# Substitutions in a minibinder against a DksA C4-type domain-containing protein

The target is a DksA C4-type domain-containing protein from Bacillales.

Target sequence: MNAMQEELFLELRQTQKEIENSLKNKQKPDWLTSILKEELADIDAALLKMKSGNFGLCEISGEFLPDDLLKIIPTLKSIKDSDDLEIYYKKPLH

Starting binder: SGKWQNKVNALAKLLERPAIAKSIDMLKLIIKTLFAILNRFEPEVDALEKQGKSPENPEVRSASEFAQAALDAIKTAQALLKEQEAKQ

The predicted pose of the binder on its target:
């Protein structure tokens, strides 16, 4: 793992602990509980990818996801609209 | 809390990108991420209030401003999501 991945690994482990504690210690509406459980599953998947050497690869295209997005949302799995994002940044403005 | 304020600000800034604002999947992900962050800080605010600290206390005020920033970003993302879902 590189230095960025090590920082994100520690962040994800800490976030996981905090969400698990929050779910145990405080009653929440069903919609929020569902969101938090999904986040836990996404964190588990991201941590597994770091251990297996697959972190940062788009699950749809197999290409690398942008580092700036991964630093903000380390649980990002894919960009279906990645071509649209690149088109926006590559097109000249009028 | 400074690290998490930077993350909330970065997520809010992503919503200003037209390609993000048009992506239902990215908007849903950003909303989910913001709710998880907000949930992370609610216990800190609750603990300060149980200690009897006033809303004018700097620690309470900083936590409240952070929570409000996350809620504002959520409202923005939800409005964008509703607009995009109406186009499907």
């Amino acid at each position: 793992m590189n230095a960025m991945q090590e920082e994100l690994f520690l962040e994800l482990r800490q976030t996981q602990k905090e969400i698990e504690n929050s779910l145990k210690n405080k009653q929440k509406p069903d919609w929020l509980t569902s969101i938090l459980k999904e986040e836990l599953a996404d964190i588990d998947a991201a941590l597994l990818k770091m251990k297996s050497g697959n972190f940062g690869l788009c699950e749809i295209s197999g290409e690398f996801l942008p580092d700036d997005l991964l630093k903000i949302i380390p649980t990002l799995k894919s960009i279906k609209d990645s071509d649209d994002l690149e088109i926006y940044y590559k097109k000249p403005l009028h | 809390s400074g690290k998490w304020q930077n993350k909330v600000n970065a997520l809010a800034k992503l919503l200003e990108r037209p390609a993000i604002a048009k992506s239902i999947d990215m908007l849903k992900l950003i909303i989910k991420t913001l709710f998880a962050i907000l949930n992370r800080f609610e216990p800190e605010v609750d603990a300060l209030e149980k200690q009897g600290k006033s809303p004018e206390n700097p620690e309470v005020r900083s936590a409240s401003e952070f929570a409000q920033a996350a809620l504002d970003a959520i409202k923005t993302a939800q409005a964008l999501l509703k607009e995009q879902e109406a186009k499907q």

All structures and outcomes here come from comparing computed models, not from measurements.

## Step 1: Leu29 to Phe

Problem: Binder Leu29, in helix 3, rests against target Ile73 and Leu76. Does Phe here give better predicted affinity than the starting design has?

Solution: No, far poorer. Phe meets the same residues, but the binder loses contacts with target Lys80, Leu85 and Tyr89. The ring is probably too bulky to let the nearby surfaces settle together.

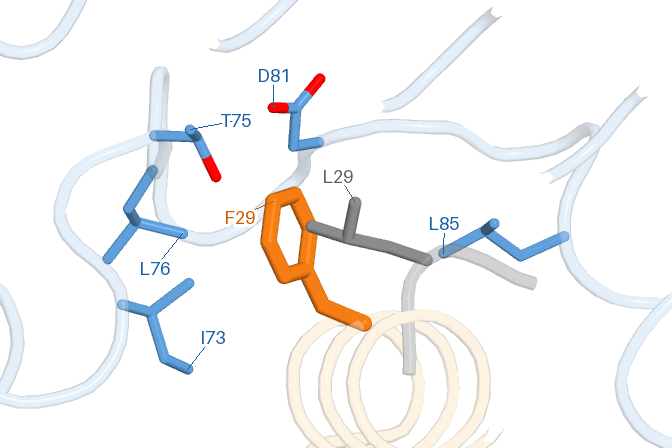
Leu29 to Phe near target Ile73 and Leu76, with the old side chain gray, the new one orange and target residues blue. Dashes in these pictures mark polar contacts in a single prediction; the text goes by what most predictions agree on, which may be fewer bonds.

## Step 2: Leu29 to Ser

Problem: The same leucine beside target Ile73 and Leu76 becomes Ser. Is this variant predicted to bind more tightly or loosely than the start?

Solution: More tightly, and Ser29 carries forward. It only grazes those residues, and other contacts rearrange: binder Lys3 pairs with target Glu11, while salt bridges to target Asp68 and Lys80 disappear. A small side chain may relieve crowding here.

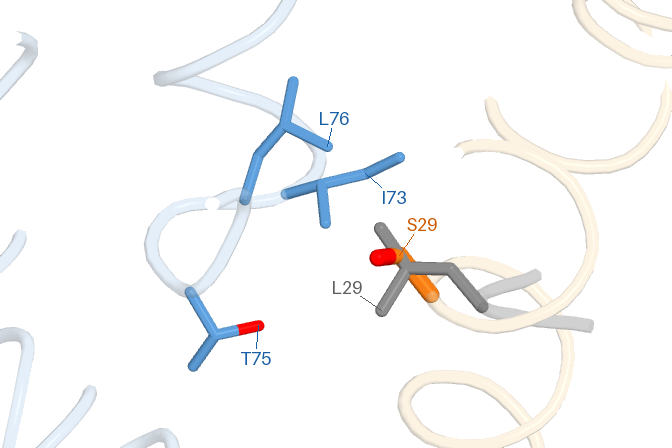
Leu29 to Ser beside target Ile73, Thr75 and Leu76.

## Step 3: Arg40 to Leu

Problem: Binder Arg40, in helix 3, forms a salt bridge with target Glu18. How does Leu alter the modelled interaction?

Solution: It is greatly diminished, so Arg stays. Leu lies against target Glu18 and Ile19, and the binder shifts. A hydrocarbon cannot balance the glutamate's charge, which likely contributes to the loss.

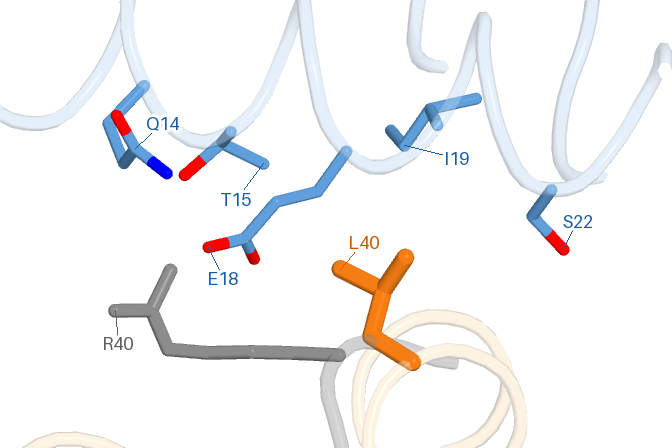
Arg40 to Leu near target Thr15, Glu18 and Ile19.

## Step 4: Ala36 to Met

Problem: Binder Ala36, in helix 3, sits against target Glu39. What binding outcome is expected with Met?

Solution: Likely much impaired relative to the best design so far, so Ala stays. Met reaches target Thr15, Ile19 and Leu36, but the binder moves. Alanine's small size probably lets the helix seat closely.

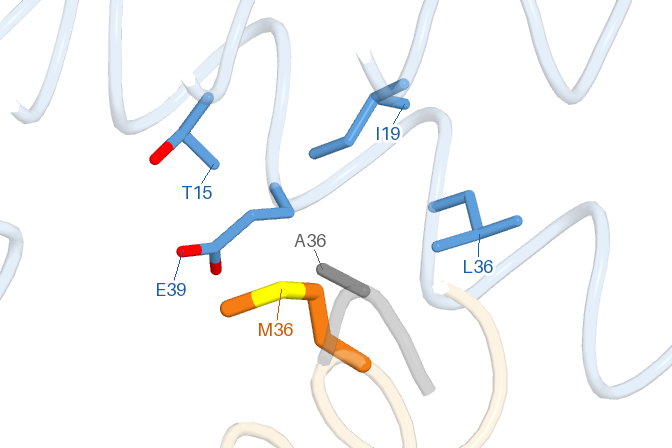
Ala36 to Met among target Thr15, Ile19, Leu36 and Glu39.

## Step 5: Trp4 to Lys and Glu42 to Trp

Problem: Binder Trp4, in helix 1, touches target Glu11, while binder Glu42, in helix 3, forms salt bridges with target Lys26 and Lys28. Do Lys4 and Trp42 together improve predicted affinity?

Solution: No, it is far poorer, and neither is kept. Lys4 pairs with target Glu18, Trp42 finds no stable partner, and binder Lys3 and Asp46 lose their salt bridges. This step alone cannot divide the blame.

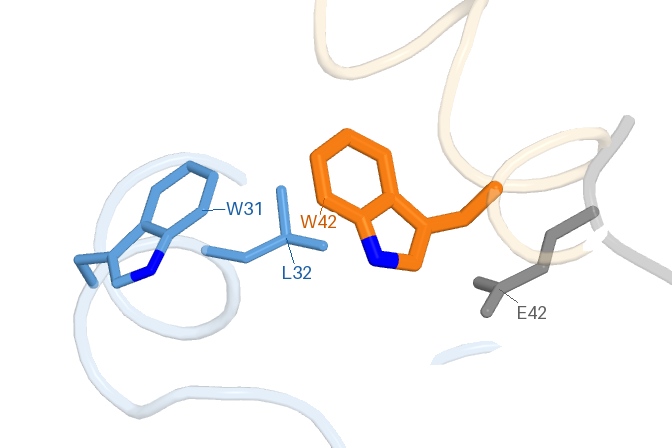
Glu42 to Trp with target Trp31 and Leu32, the old binder overlaid on the new pose.

## Step 6: Glu42 to Trp

Problem: Now only binder Glu42, the partner of target Lys26 and Lys28, becomes Trp. Is predicted binding tighter or looser than in the best design so far?

Solution: Looser, so Glu stays. Trp again makes no lasting contact, and binder Asp46 loses target Lys26. These lysines appear to favor acidic partners. The milder loss suggests that Lys4 added harm in step 5.

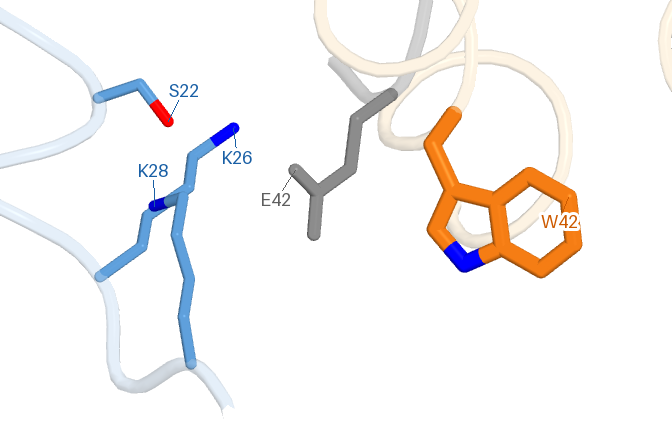
Glu42 to Trp near target Ser22, Lys26 and Lys28.

## Step 7: Ile20 to Leu

Problem: Binder Ile20, in helix 2, just brushes target Tyr89. How does Leu change the predicted interaction?

Solution: It is essentially unaltered, and Ile stays. Leu contacts target Leu85, apparently an even trade between similar hydrophobic side chains.

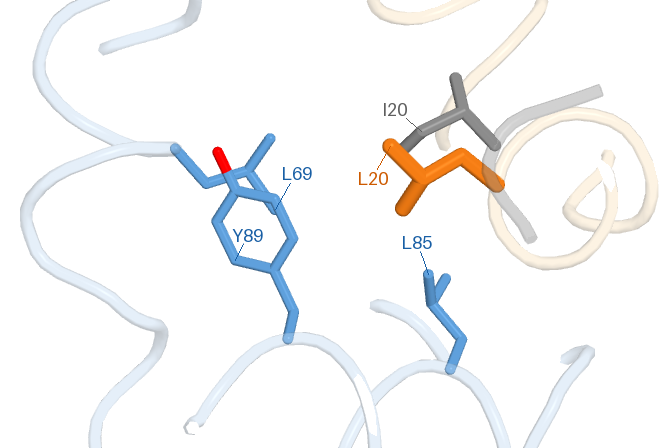
Ile20 to Leu near target Leu69, Leu85 and Tyr89.

## Step 8: Phe35 to Ala

Problem: Binder Phe35, in helix 3, covers target Trp31, Leu32 and Ile35. What is the expected effect of Ala on binding?

Solution: Likely improved, and Ala35 carries forward. It touches only target Ile35, but binder Ile31 and Lys32 now join it there, and binder Leu71, in helix 4, reaches target Trp31. Removing the ring may let surrounding side chains close over this hydrophobic patch.

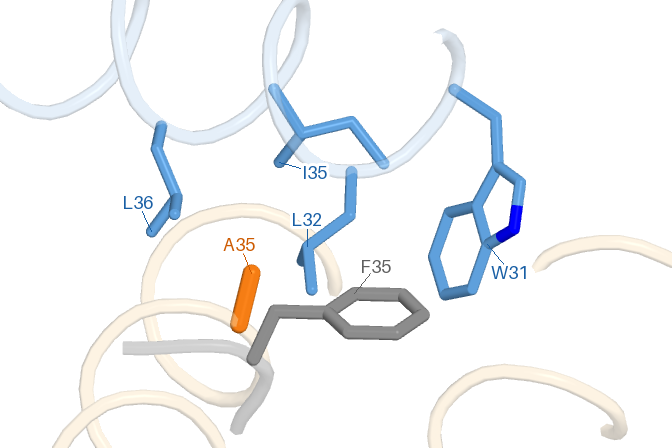
Phe35 to Ala facing target Trp31, Leu32, Ile35 and Leu36.

## Step 9: Arg17 to Asn

Problem: Binder Arg17, in a loop, leans on target Tyr88. Does Asn give better computed affinity?

Solution: No, about equal, so Arg stays. Asn scarcely reaches the tyrosine, though new contacts elsewhere with target Asp81 and Asp84 may compensate.

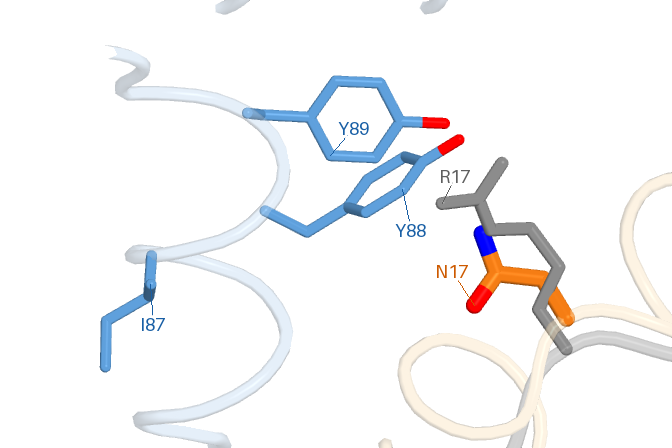
Arg17 to Asn near target Ile87, Tyr88 and Tyr89.

## Step 10: Leu14 to Trp and Pro43 to Asp

Problem: Binder Leu14, in helix 1, touches target Leu69, while binder Pro43, in helix 3, has no regular partner. With Trp14 and Asp43, is modelled binding tighter or looser?

Solution: Tighter, and both carry forward. Trp14 spans target Leu69, Ile72 and Ile73. Asp43 hydrogen-bonds to target Ser22 and forms a salt bridge with target Lys26. Broader hydrophobic cover, charge pairing and removing a helical proline could each help, but their effects are not separated.

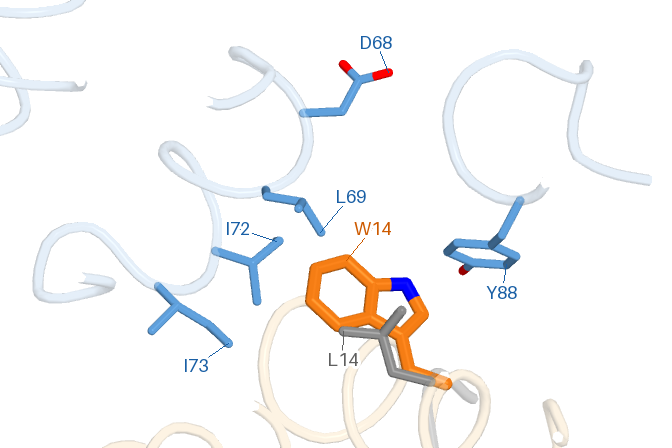
Leu14 to Trp beside target Leu69, Ile72 and Ile73.

## Step 11: Trp14 to Leu and Arg17 to Phe

Problem: Binder Trp14 covers target Leu69, Ile72 and Ile73, and binder Arg17 now skims target Leu93. How do Leu14 and Phe17 alter the predicted interaction?

Solution: They leave it about the same, and neither is kept. Leu14 retains only target Leu69, while Phe17 meets target Tyr88. The aromatic contact may offset the lost packing, or both changes may matter little.

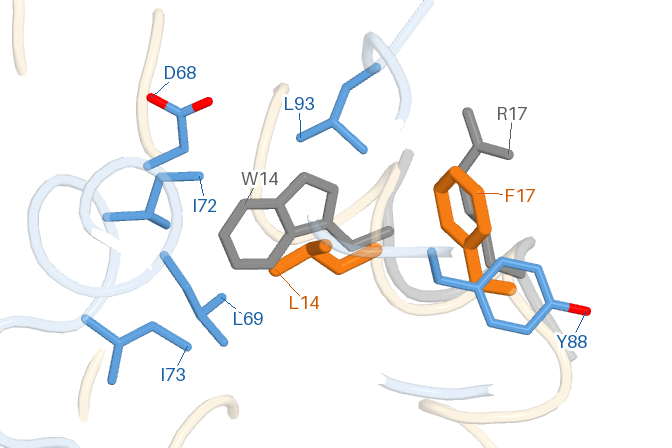
Trp14 to Leu and Arg17 to Phe near target Leu69, Ile72, Ile73 and Tyr88.

## Step 12: Lys7 to Arg

Problem: Binder Lys7, in helix 1, pairs with target Glu11 and hydrogen-bonds to the target backbone at Lys71 and Ile72. What binding outcome is expected with Arg?

Solution: Likely comparable, so Lys stays. Arg loses the hydrogen bond to target Ile72 but keeps the other contacts, suggesting that either positive side chain serves.

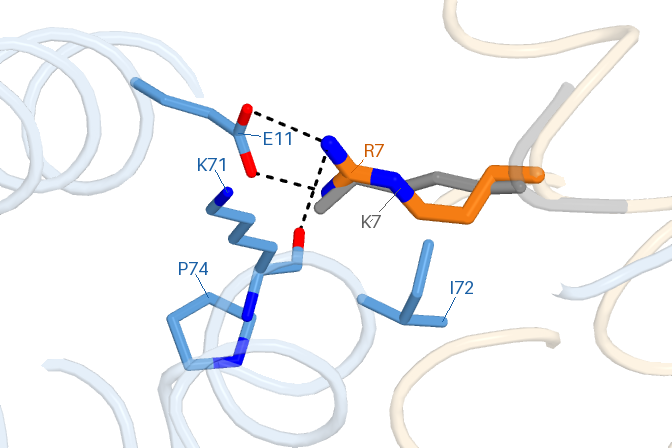
Lys7 to Arg near target Glu11, Lys71 and Ile72.

## Step 13: Asp43 to Gly

Problem: Binder Asp43 engages target Ser22 and Lys26. Does Gly give better predicted affinity?

Solution: No, about equal, and Asp stays. Gly gives up both contacts, while binder Ile74 gains one with target Trp31. The aspartate's contacts therefore seem dispensable, and the gain in step 10 may owe more to Trp14 or to losing proline.

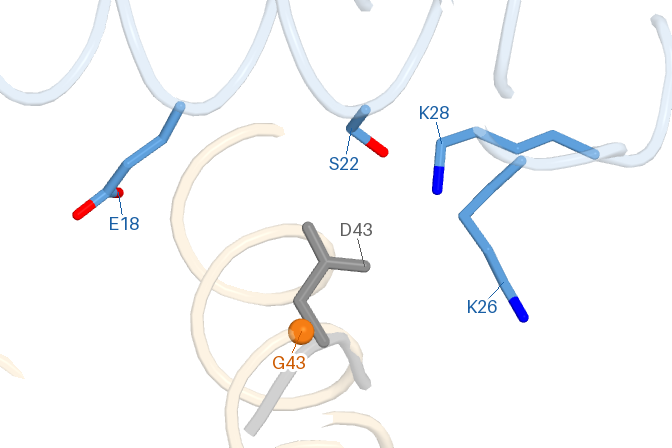
Asp43 to Gly near target Ser22 and Lys26.

## Step 14: Trp4 to His and Asp25 to Tyr

Problem: Binder Trp4 rests on target Glu11, and binder Asp25, in helix 3, lightly touches target Ser78 and Lys80. Do His4 and Tyr25 make predicted binding tighter or looser?

Solution: Neither; it roughly matches the best design so far, which stands. His4 loses contact, while Tyr25 settles against target Ser78 and Lys80 and makes a backbone hydrogen bond to target Asp81. A loss and a gain may cancel.

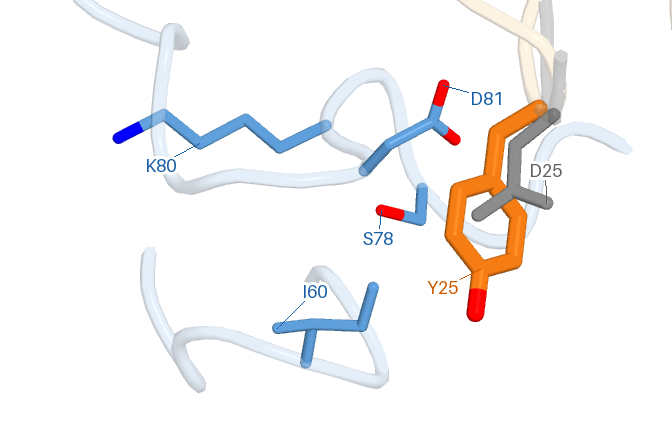
Asp25 to Tyr near target Ser78, Lys80 and Asp81.

## Step 15: Lys13 to Gly

Problem: Binder Lys13, in helix 1, only just reaches target His94. How does Gly alter the computed interaction?

Solution: It is effectively unchanged, and Lys stays. Gly has no persistent contact, but there was probably little to lose.

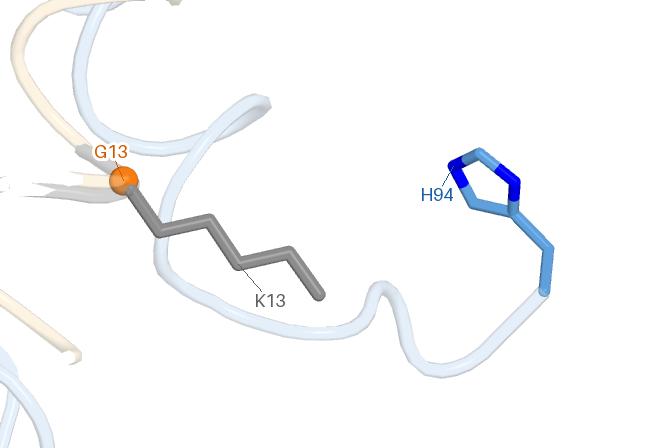
Lys13 to Gly near target His94.

## Step 16: Ile20 to Tyr

Problem: Binder Ile20 now lies against target Tyr88. What is the expected binding outcome with Tyr?

Solution: Likely comparable, so Ile stays. The new ring touches target Leu69, Leu85 and Tyr89 and hydrogen-bonds to the last. The contacts do not explain why no gain follows.

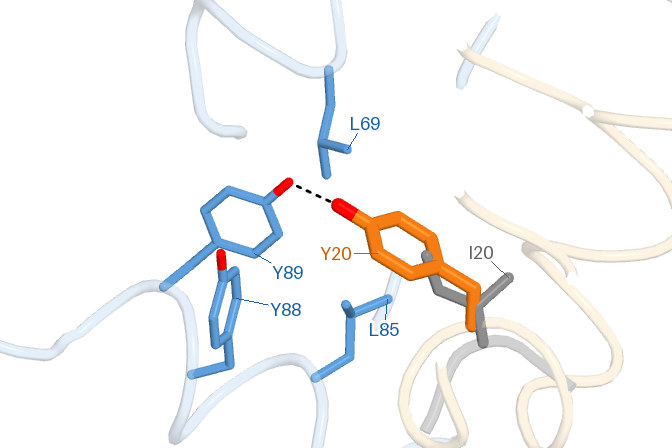
Ile20 to Tyr among target Leu69, Leu85, Tyr88 and Tyr89.

## What this target wants from a binder

The best design overall carries Leu14 to Trp, Leu29 to Ser, Phe35 to Ala and Pro43 to Asp. It is predicted to bind far better than the start, with a confidently modelled interface.

Final binder: SGKWQNKVNALAKWLERPAIAKSIDMLKSIIKTLAAILNRFEDEVDALEKQGKSPENPEVRSASEFAQAALDAIKTAQALLKEQEAKQ

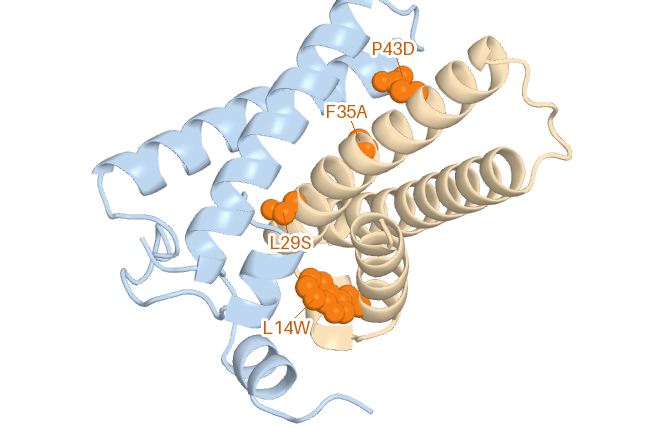
The final complex, with the target pale blue, the binder pale orange and side chains that differ from the start as orange spheres.

The predictions favor an interface carried by binder helices 1 and 3. Hydrophobic binder residues at 11, 14 and 26 cover target Leu69, Ile72, Ile73 and Leu76, while those at 31, 35, 38 and 71 share target Trp31, Leu32 and Ile35. Small side chains are preferred at binder positions 29, 35 and 36, probably because they let helix 3 sit close.

The models also favor matching charges, most clearly binder Arg40 opposite target Glu18 and binder Glu42 near target Lys26 and Lys28. Either Lys or Arg at binder position 7 suits target Glu11. Binder Lys32, Asn39 and Asp46 add polar contacts but were never varied, while positions 13, 17 and 20 tolerate the substitutions tried.

The predictions argue against bulk at binder positions 29, 35 and 36, against hydrophobic replacements for the charges at 40 and 42, and probably against Lys at 4.